# Nanobody mutations at the interface with a PIN-family toxin

The target is a putative bacterial toxin-antitoxin system toxin component of the PIN family.

Target sequence: MKENIVFDTNVLISGYLWKGKPRQAIHLVRSGKFSLLYCIDSMDELVRVLSAKFQLDAFEIYRVVLDIKSIGKKITISSKEYPINDDYTDNLFINLALDGNAKIIVSGDSHLFKLGEFKGIEILTVNGFLRRFS

Starting nanobody, numbered sequentially along the chain: EVQLVESGGGLVQPGGSLRLSCAASGRDINLKVMAWYRQAPGKGRELVAGIIVNGDTNYADSVKGRFTISRDNAKNTLYLQMNSLRPEDTAVYYCAANKKIRPFMFDPDDGGLDYWGQGTLVTVSS

Predicted structure:
């Protein structure tokens, strides 16, 4: 039985574009121990950043989208928690984890990381995730 | 269609510095990704540092704080400033590049980058 997990947008960007710890985390998910949760809004956020900030063309963005779908699970968001003020995207990942029954969000974001835990959802750094599950 | 030529390698004492250069030439030179790799004798090729068109960079843990990658887009030239050199930095250093940013482009298993130089030898020895 695969455990559900959430990676924030920055972890995904870094893992797909750079060699390093975020990429090792993606490979750990691909190994079959975890199912990477995503929703329409989290995928849209990722696509926008890849296109606007990193200038990937449509074909290369589509390859990223397909890879996430192959190792992940789509969740329809219904929760509306706002534990982090003024950060819609970080609250999106909280609600994704809640609705997807994930106990872990992997992130380096200071707002999300300062929260530490929310309703049984633990926030781990990439290094923390790898140390625990590698 | 794209040629990459490295220069600046040589012999240096531990603690010393070197600056590598990589000149890119050819038709339709719009390189969105450039990187330095190195290969020590008897070892696999490893990424040292990469830079993409938006200016973002990435470094191998073993060189962080000692090496700096940069590029001059007007001259189509990639640089690697290597400071505080150690004997384990001894390797052939390769310039590599790609016209597109691709997922997993720095992994050997994903085919790597499309264009490669012939390499320049850096030897760090007392």
């Amino acid at each position: 039985m695969k455990e559900n997990i959430v990676f924030d947008t920055n972890v995904l960007i870094s893992g797909y574009l750079w060699k390093g710890k975020p990429r090792q985390a993606i490979h750990l998910v691909r190994s079959g121990k975890f199912s990477l949760l995503y929703c329409i809004d989290s995928m849209d956020e990722l696509v926008r950043v890849l296109s606007a900030k990193f200038q990937l063309d449509a074909f290369e963005i589509y390859r990223v989208v397909l890879d996430i779908k192959s190792i992940g699970k789509k969740i329809t968001i219904s929760s509306k928690e706002y534990p982090i003020n003024d950060d819609y995207t970080d609250n999106l990942f909280i609600n994704l984890a809640l609705d997807g029954n994930a106990k872990i969000i992997v992130s380096g974001d200071s707002h999300l990381f300062k929260l530490g835990e929310f309703k049984g959802i633990e926030i781990l750094t990439v290094n923390g995730f790898l140390r625990r599950f590698s | 269609e794209v040629q990459l030529v490295e220069s600046g390698g040589g012999l240096v004492q531990p603690g010393g510095s070197l600056r590598l250069s990589c000149a890119a030439s050819g038709r339709d030179i719009n390189l969105k990704v450039m990187a330095w790799y190195r290969q020590a004798p008897g070892k696999g090729r490893e990424l040292v540092a990469g830079i993409i068109v938006n200016g973002d960079t990435n470094y191998a843990d073993s060189v962080k704080g000692r090496f700096t990658i940069s590029r001059d887009n007007a001259k189509n030239t990639l640089y690697l400033q290597m400071n505080s050199l150690r004997p384990e930095d001894t390797a052939v250093y390769y310039c590599a590049a790609n016209k597109k940013i691709r997922p997993f482009m720095f992994d050997p298993d994903d085919g790597g980058l499309d264009y490669w130089g012939q390499g320049t030898l850096v030897t760090v020895s007392s």

All structures and binding effects described here are computed, and none is measured experimentally.

## CDR3 and the target surface from R23 to L56

Trial 1 introduces I101Q and D107R into the starting nanobody, the initial template, and is expected to hurt binding severely. In the template, I101 rests against target L56 and D107 forms a salt bridge with target R23. The variant has no reliable pose. A polar group beside leucine and a positive charge facing arginine are both plausible causes.

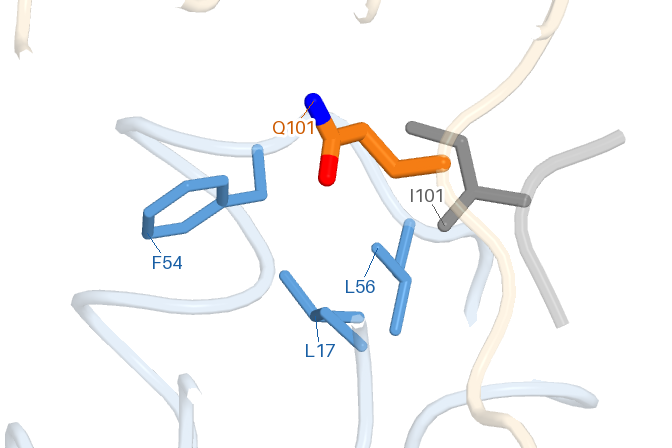
Binder mutation I101Q is shown with the old side chain in gray, the new one in orange and target L17, F54 and L56 in blue. Here and below, any dashes link polar atoms that lie close in one sampled model; some don't hold up in repeat predictions, and the text doesn't count them.

In trial 2, N30R and F104Y are expected to help, and the variant becomes the template. Binder position 30, in CDR1, makes no steady contact before or after. Y104 keeps the phenylalanine's backbone hydrogen bond with target Y16 and its packing against Y16, R23 and H27, while adding hydrogen bonds to target R30 and D67. Binder V53 also gains contact with target Q55. The new hydroxyl may contribute, although neither mutation is tested alone.

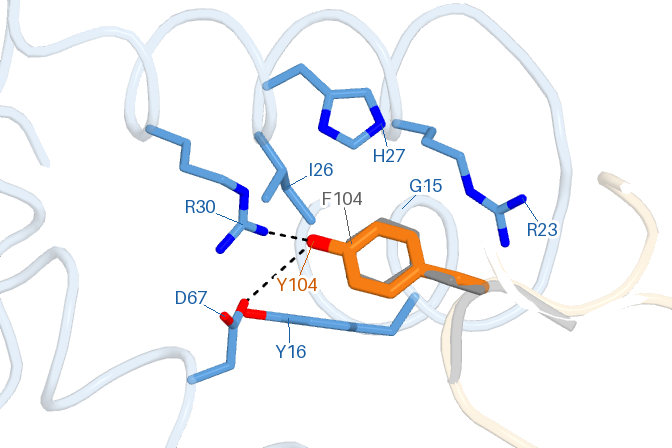
Binder F104Y is shown among target Y16, R23, H27, R30 and D67.

## CDR2 at target W18 and F54, with CDR3 alongside

Trial 3 pairs D56I with I101N, which is expected to hurt badly. Binder D56 originally lies against target F54, and I101 against target L56, but the variant cannot be placed with confidence. As in trial 1, an amide replaces isoleucine, suggesting that position 101 needs a nonpolar side chain.

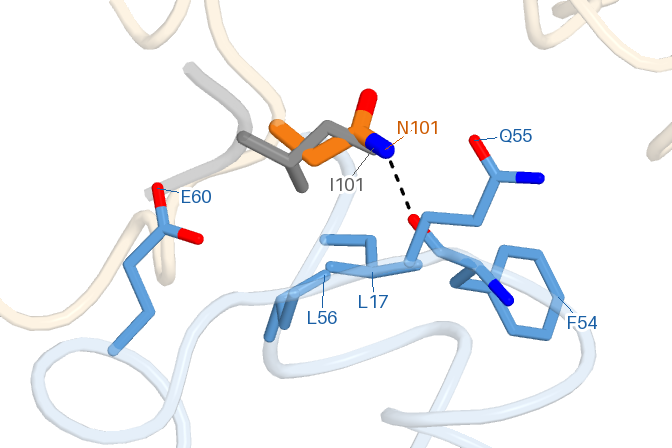
Binder I101N appears beside target L17, F54, L56 and E60.

I52T and D107R, in trial 4, are also expected to hurt greatly. The template's I52 sits against target W18 and F54, while D107 only grazes target R23. No dependable pose emerges. Threonine would offer the aromatic rings less nonpolar surface, and arginine could be repelled by R23.

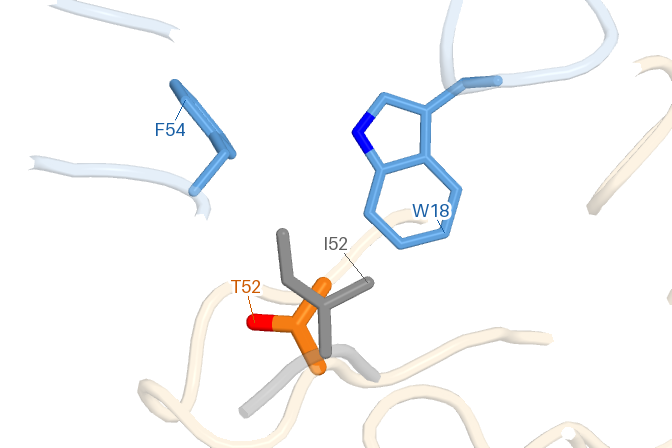
Binder I52T is laid onto the template's pose, next to target W18 and F54.

Trial 5 makes I52L and R102K, a pair that is expected to help and is carried forward. L52 retains the contacts with target W18 and F54. Where R102 only brushes target Y16, E60 and R63, K102 settles against E60, although binder V53 loses its packing with target Q55. Leucine's different branching may fit the rings better, but the contacts do not show which mutation matters.

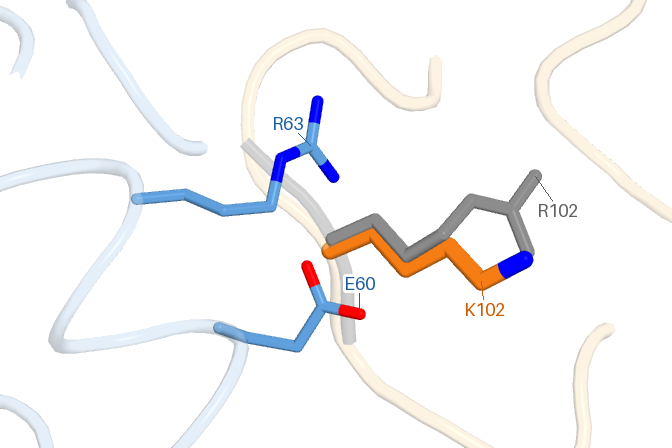
Binder R102K is drawn with target E60 and R63.

## CDR3 along target Y16, L17 and E60

Trial 6 combines K102R with M105G and is expected to hurt sharply. In the template, K102 contacts target E60 and M105 lightly touches target L17 and R23. The variant's placement is uncertain. Because earlier templates accommodate R102, suspicion falls on glycine, which removes a side chain and may loosen the loop.

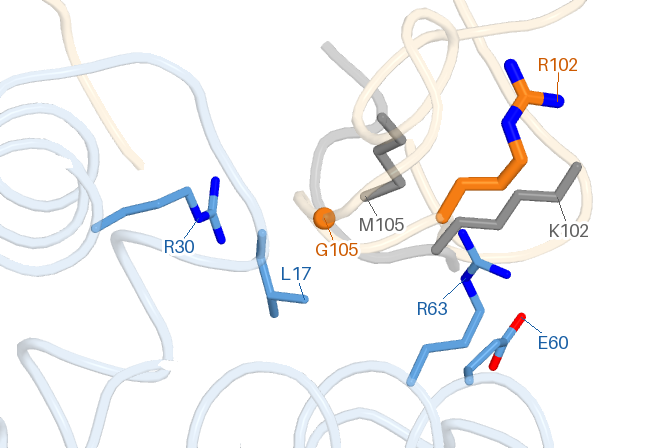
Binder K102R and M105G are shown near target L17, R30, E60 and R63.

The tryptophans of trial 7, I101W and Y104W, are expected to hurt. W101 extends the isoleucine's contacts with target L17 and L56 to Y16, E60 and V64, and its backbone bonds to E60. W104 gains packing and a backbone bond to target R23, but gives up the backbone pairing with target Y16 and the hydrogen bonds to target R30 and D67. Elsewhere, binder K32 gains a salt bridge to target E60 as K102 and P103 lose contact with it. The larger rings may crowd the loop out of a better arrangement.

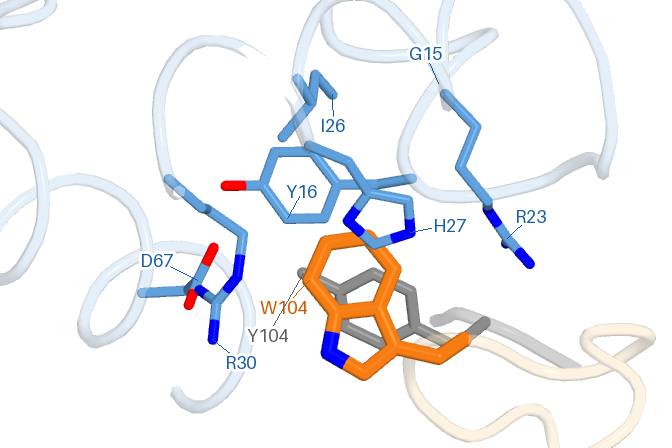
Binder Y104W is surrounded by target Y16, R23, I26, H27, R30 and D67.

With D56F and I101W, trial 8 is expected to hurt considerably. F56 lies against target K53 and F54 but cannot make the aspartate's hydrogen bond to target W18. W101 spreads as before, and binder K102 and P103 again lose target E60. Both W101 variants fare poorly, suggesting that broader contact here does not ensure a better fit. The missing W18 bond may add to the cost.

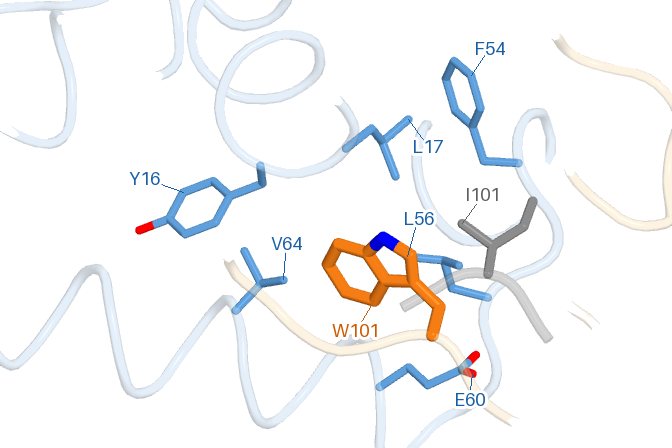
Binder I101W is displayed with target Y16, L17, L56, E60 and V64.

## CDR2 and the target loop at W18 and K19

Trial 9 brings together G50A, L52Y, I101Q and P108D, a set expected to hurt severely. The template's G50 and P108 just reach target W18 and K19, respectively, while L52 meets W18 and F54 and I101 meets L17 and L56. The variant yields no trustworthy pose. A polar residue at 101 is again a suspect, although the other mutations cannot be cleared.

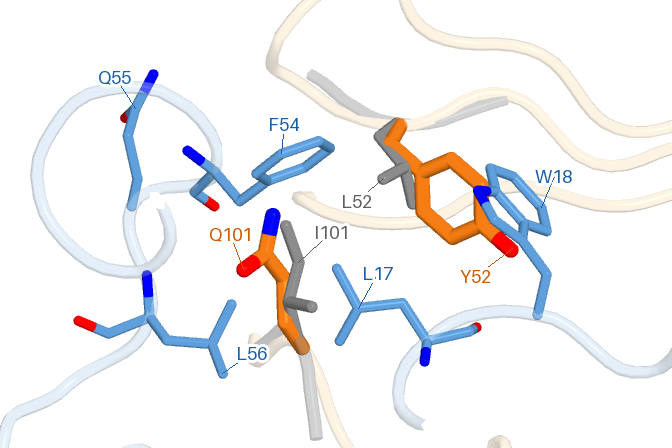
Binder I101Q and L52Y are overlaid on the template's pose, near target L17, W18, F54 and L56.

In trial 10, L52Y and P108Y are expected to leave binding about the same, so the template stays. Y52 preserves the packing with target W18 and F54 and adds contact with L17, including a hydrogen bond to its backbone. Y108 loses the proline's marginal contact with target K19. Tyrosine thus appears tolerable at 52 and is unlikely to explain trial 9 alone.

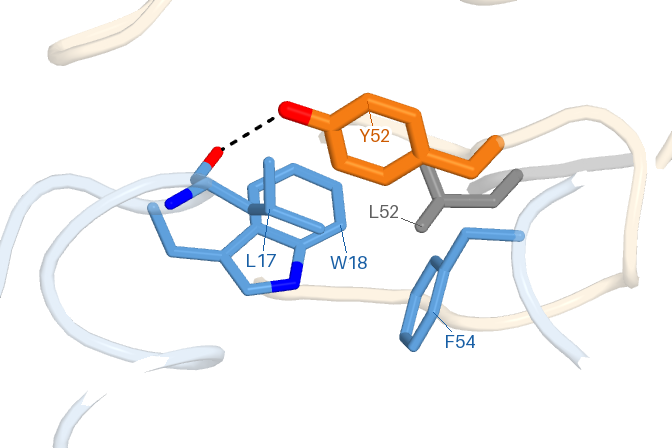
Binder L52Y is shown against target L17, W18 and F54.

## The CDR3 tip and the target helices

N58M and K102Y make up trial 11 and are expected to hurt. M58 contacts target W18 as the asparagine does. Y102 lies against target R63 instead of E60, and binder P103 also loses E60, although K32 gains a salt bridge to it. Removing the positive charge at 102 from beside this glutamate may account for the decline.

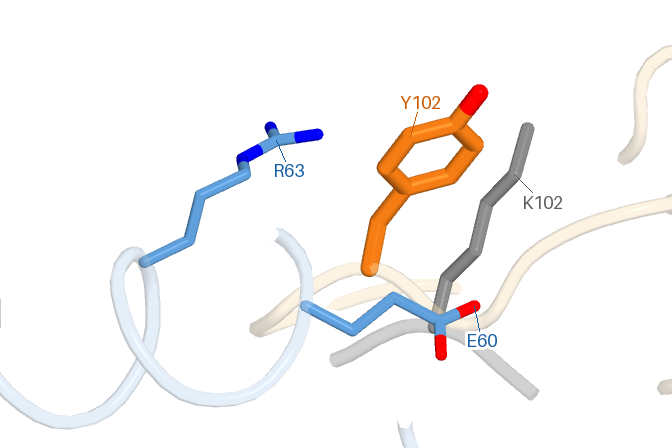
Binder K102Y appears with target E60 and R63.

Trial 12 applies K102R, Y104F, M105L and L113F, which together are expected to hurt greatly. Position 102 moves from target E60 to R63. F104 keeps the backbone bond with target Y16 but lacks the hydroxyl that reaches target R30 and D67. L105 gains a backbone bond to target R23, and position 113 has no steady contact in either form. These contacts do not readily explain so large a loss.

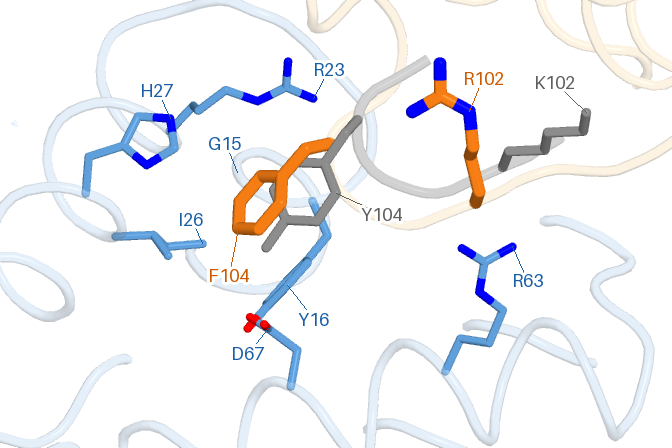
Binder Y104F and K102R are drawn among target Y16, R23, H27, R63 and D67.

In trial 13, I51L, D56T, P103N and Y104T are expected to hurt. Position 51 remains marginal, while T56 drops the hydrogen bond to target W18. Of the proline's packing partners, target Y16, E60, R63 and V64, N103 keeps only V64, adding a backbone bond to E60. T104 trades ring packing and the bonds to target R30 and D67 for new bonds to Y16, L17 and R23. The pose shifts, and binder F106 leaves target W18. The added polar contacts apparently fail to replace the lost packing.

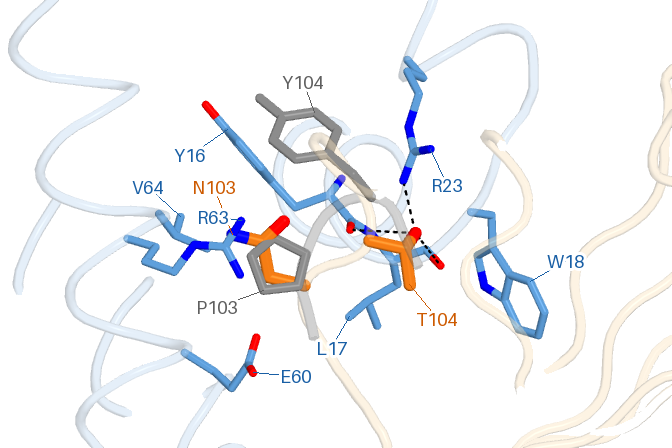
Binder Y104T and P103N are shown with target Y16, L17, R23, E60 and V64.

## CDR2 positions 52 and 53, with CDR3

Trial 14, carrying L52R and D107Q, is expected to hurt badly. The template's L52 covers target W18 and F54, and D107 skims target K19 and R23. No reliable pose is found for the variant. Placing a charge in the aromatic patch may be costly, as may removing an acid near basic residues.

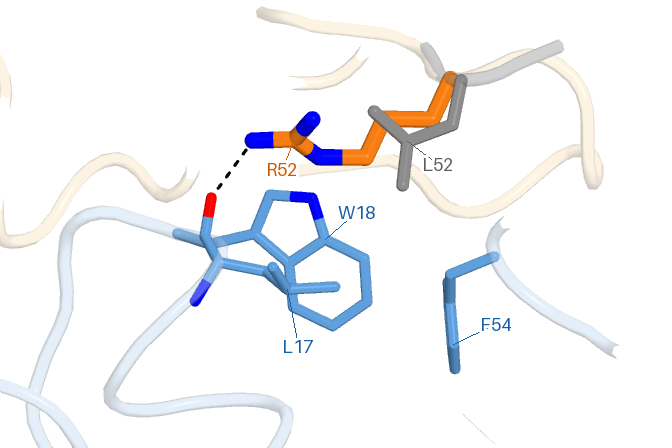
Binder L52R is pictured beside target L17, W18 and F54.

Trial 15 combines V53I, K102R, Y104F and P108G, which are expected to help and form the new template. Position 53 still only grazes target Q55, and G108 gives up the slight contact with target K19. R102 adds a salt bridge to its packing with target E60. F104 loses the bonds to target R30 and D67, but keeps Y16 and R23 and gains H27, while the backbone of binder M105 bonds to R23. The salt bridge may contribute, yet trial 12 shares K102R and Y104F, so the outcome evidently depends on the accompanying mutations.

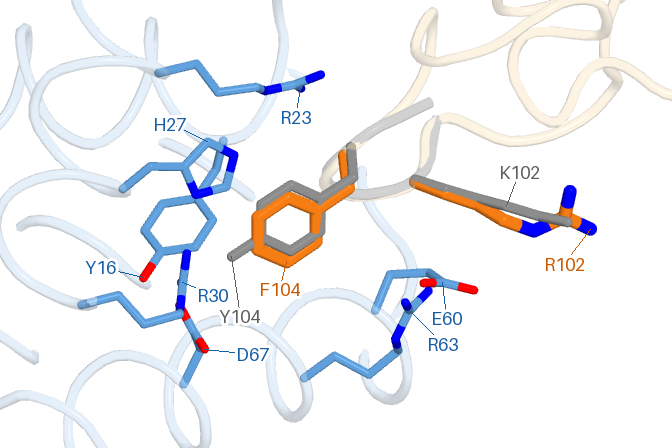
Binder Y104F and K102R are displayed with target Y16, R23, H27, E60 and R63.

## The interface as a whole

The trial 15 variant is the best overall and is predicted to bind far better than the start. It differs by N30R, I52L, V53I and P108G, with positions 102 and 104 back at their original residues. In this complex, binder R30 forms a hydrogen bond with target Q55.

Final sequence: EVQLVESGGGLVQPGGSLRLSCAASGRDIRLKVMAWYRQAPGKGRELVAGILINGDTNYADSVKGRFTISRDNAKNTLYLQMNSLRPEDTAVYYCAANKKIRPFMFDGDDGGLDYWGQGTLVTVSS

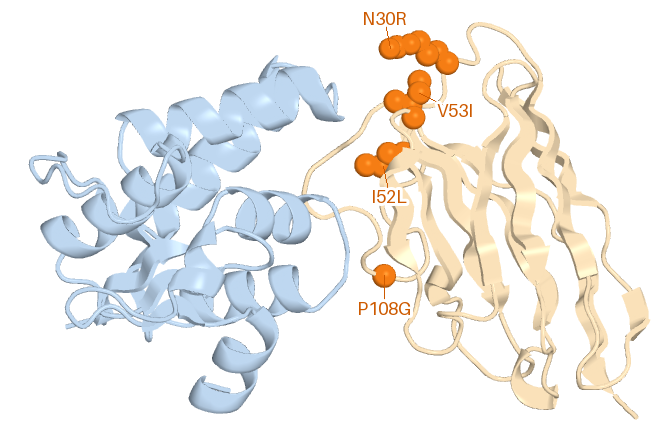
The final complex shows the target in pale blue and the binder in pale orange, with side chains that differ from the start as orange spheres.

The predictions favor a largely nonpolar CDR3 tip: isoleucine at 101 against target L56, proline at 103 against Y16 and V64, and phenylalanine or tyrosine at 104 with its backbone paired to Y16. Target W18 and F54 are suited by leucine or tyrosine at binder position 52, supported by D56, N58 and F106. Complementary charges border these patches, with binder K100 facing target D57, arginine or lysine at 102 facing E60, and D107 facing R23.

Because mutations are always tested in groups, the individual cautions are inferences. The predictions disfavor amides or tryptophan at 101, threonine or arginine at 52, tyrosine at 102, tryptophan or threonine at 104, and replacement of binder D56, P103, M105 or D107.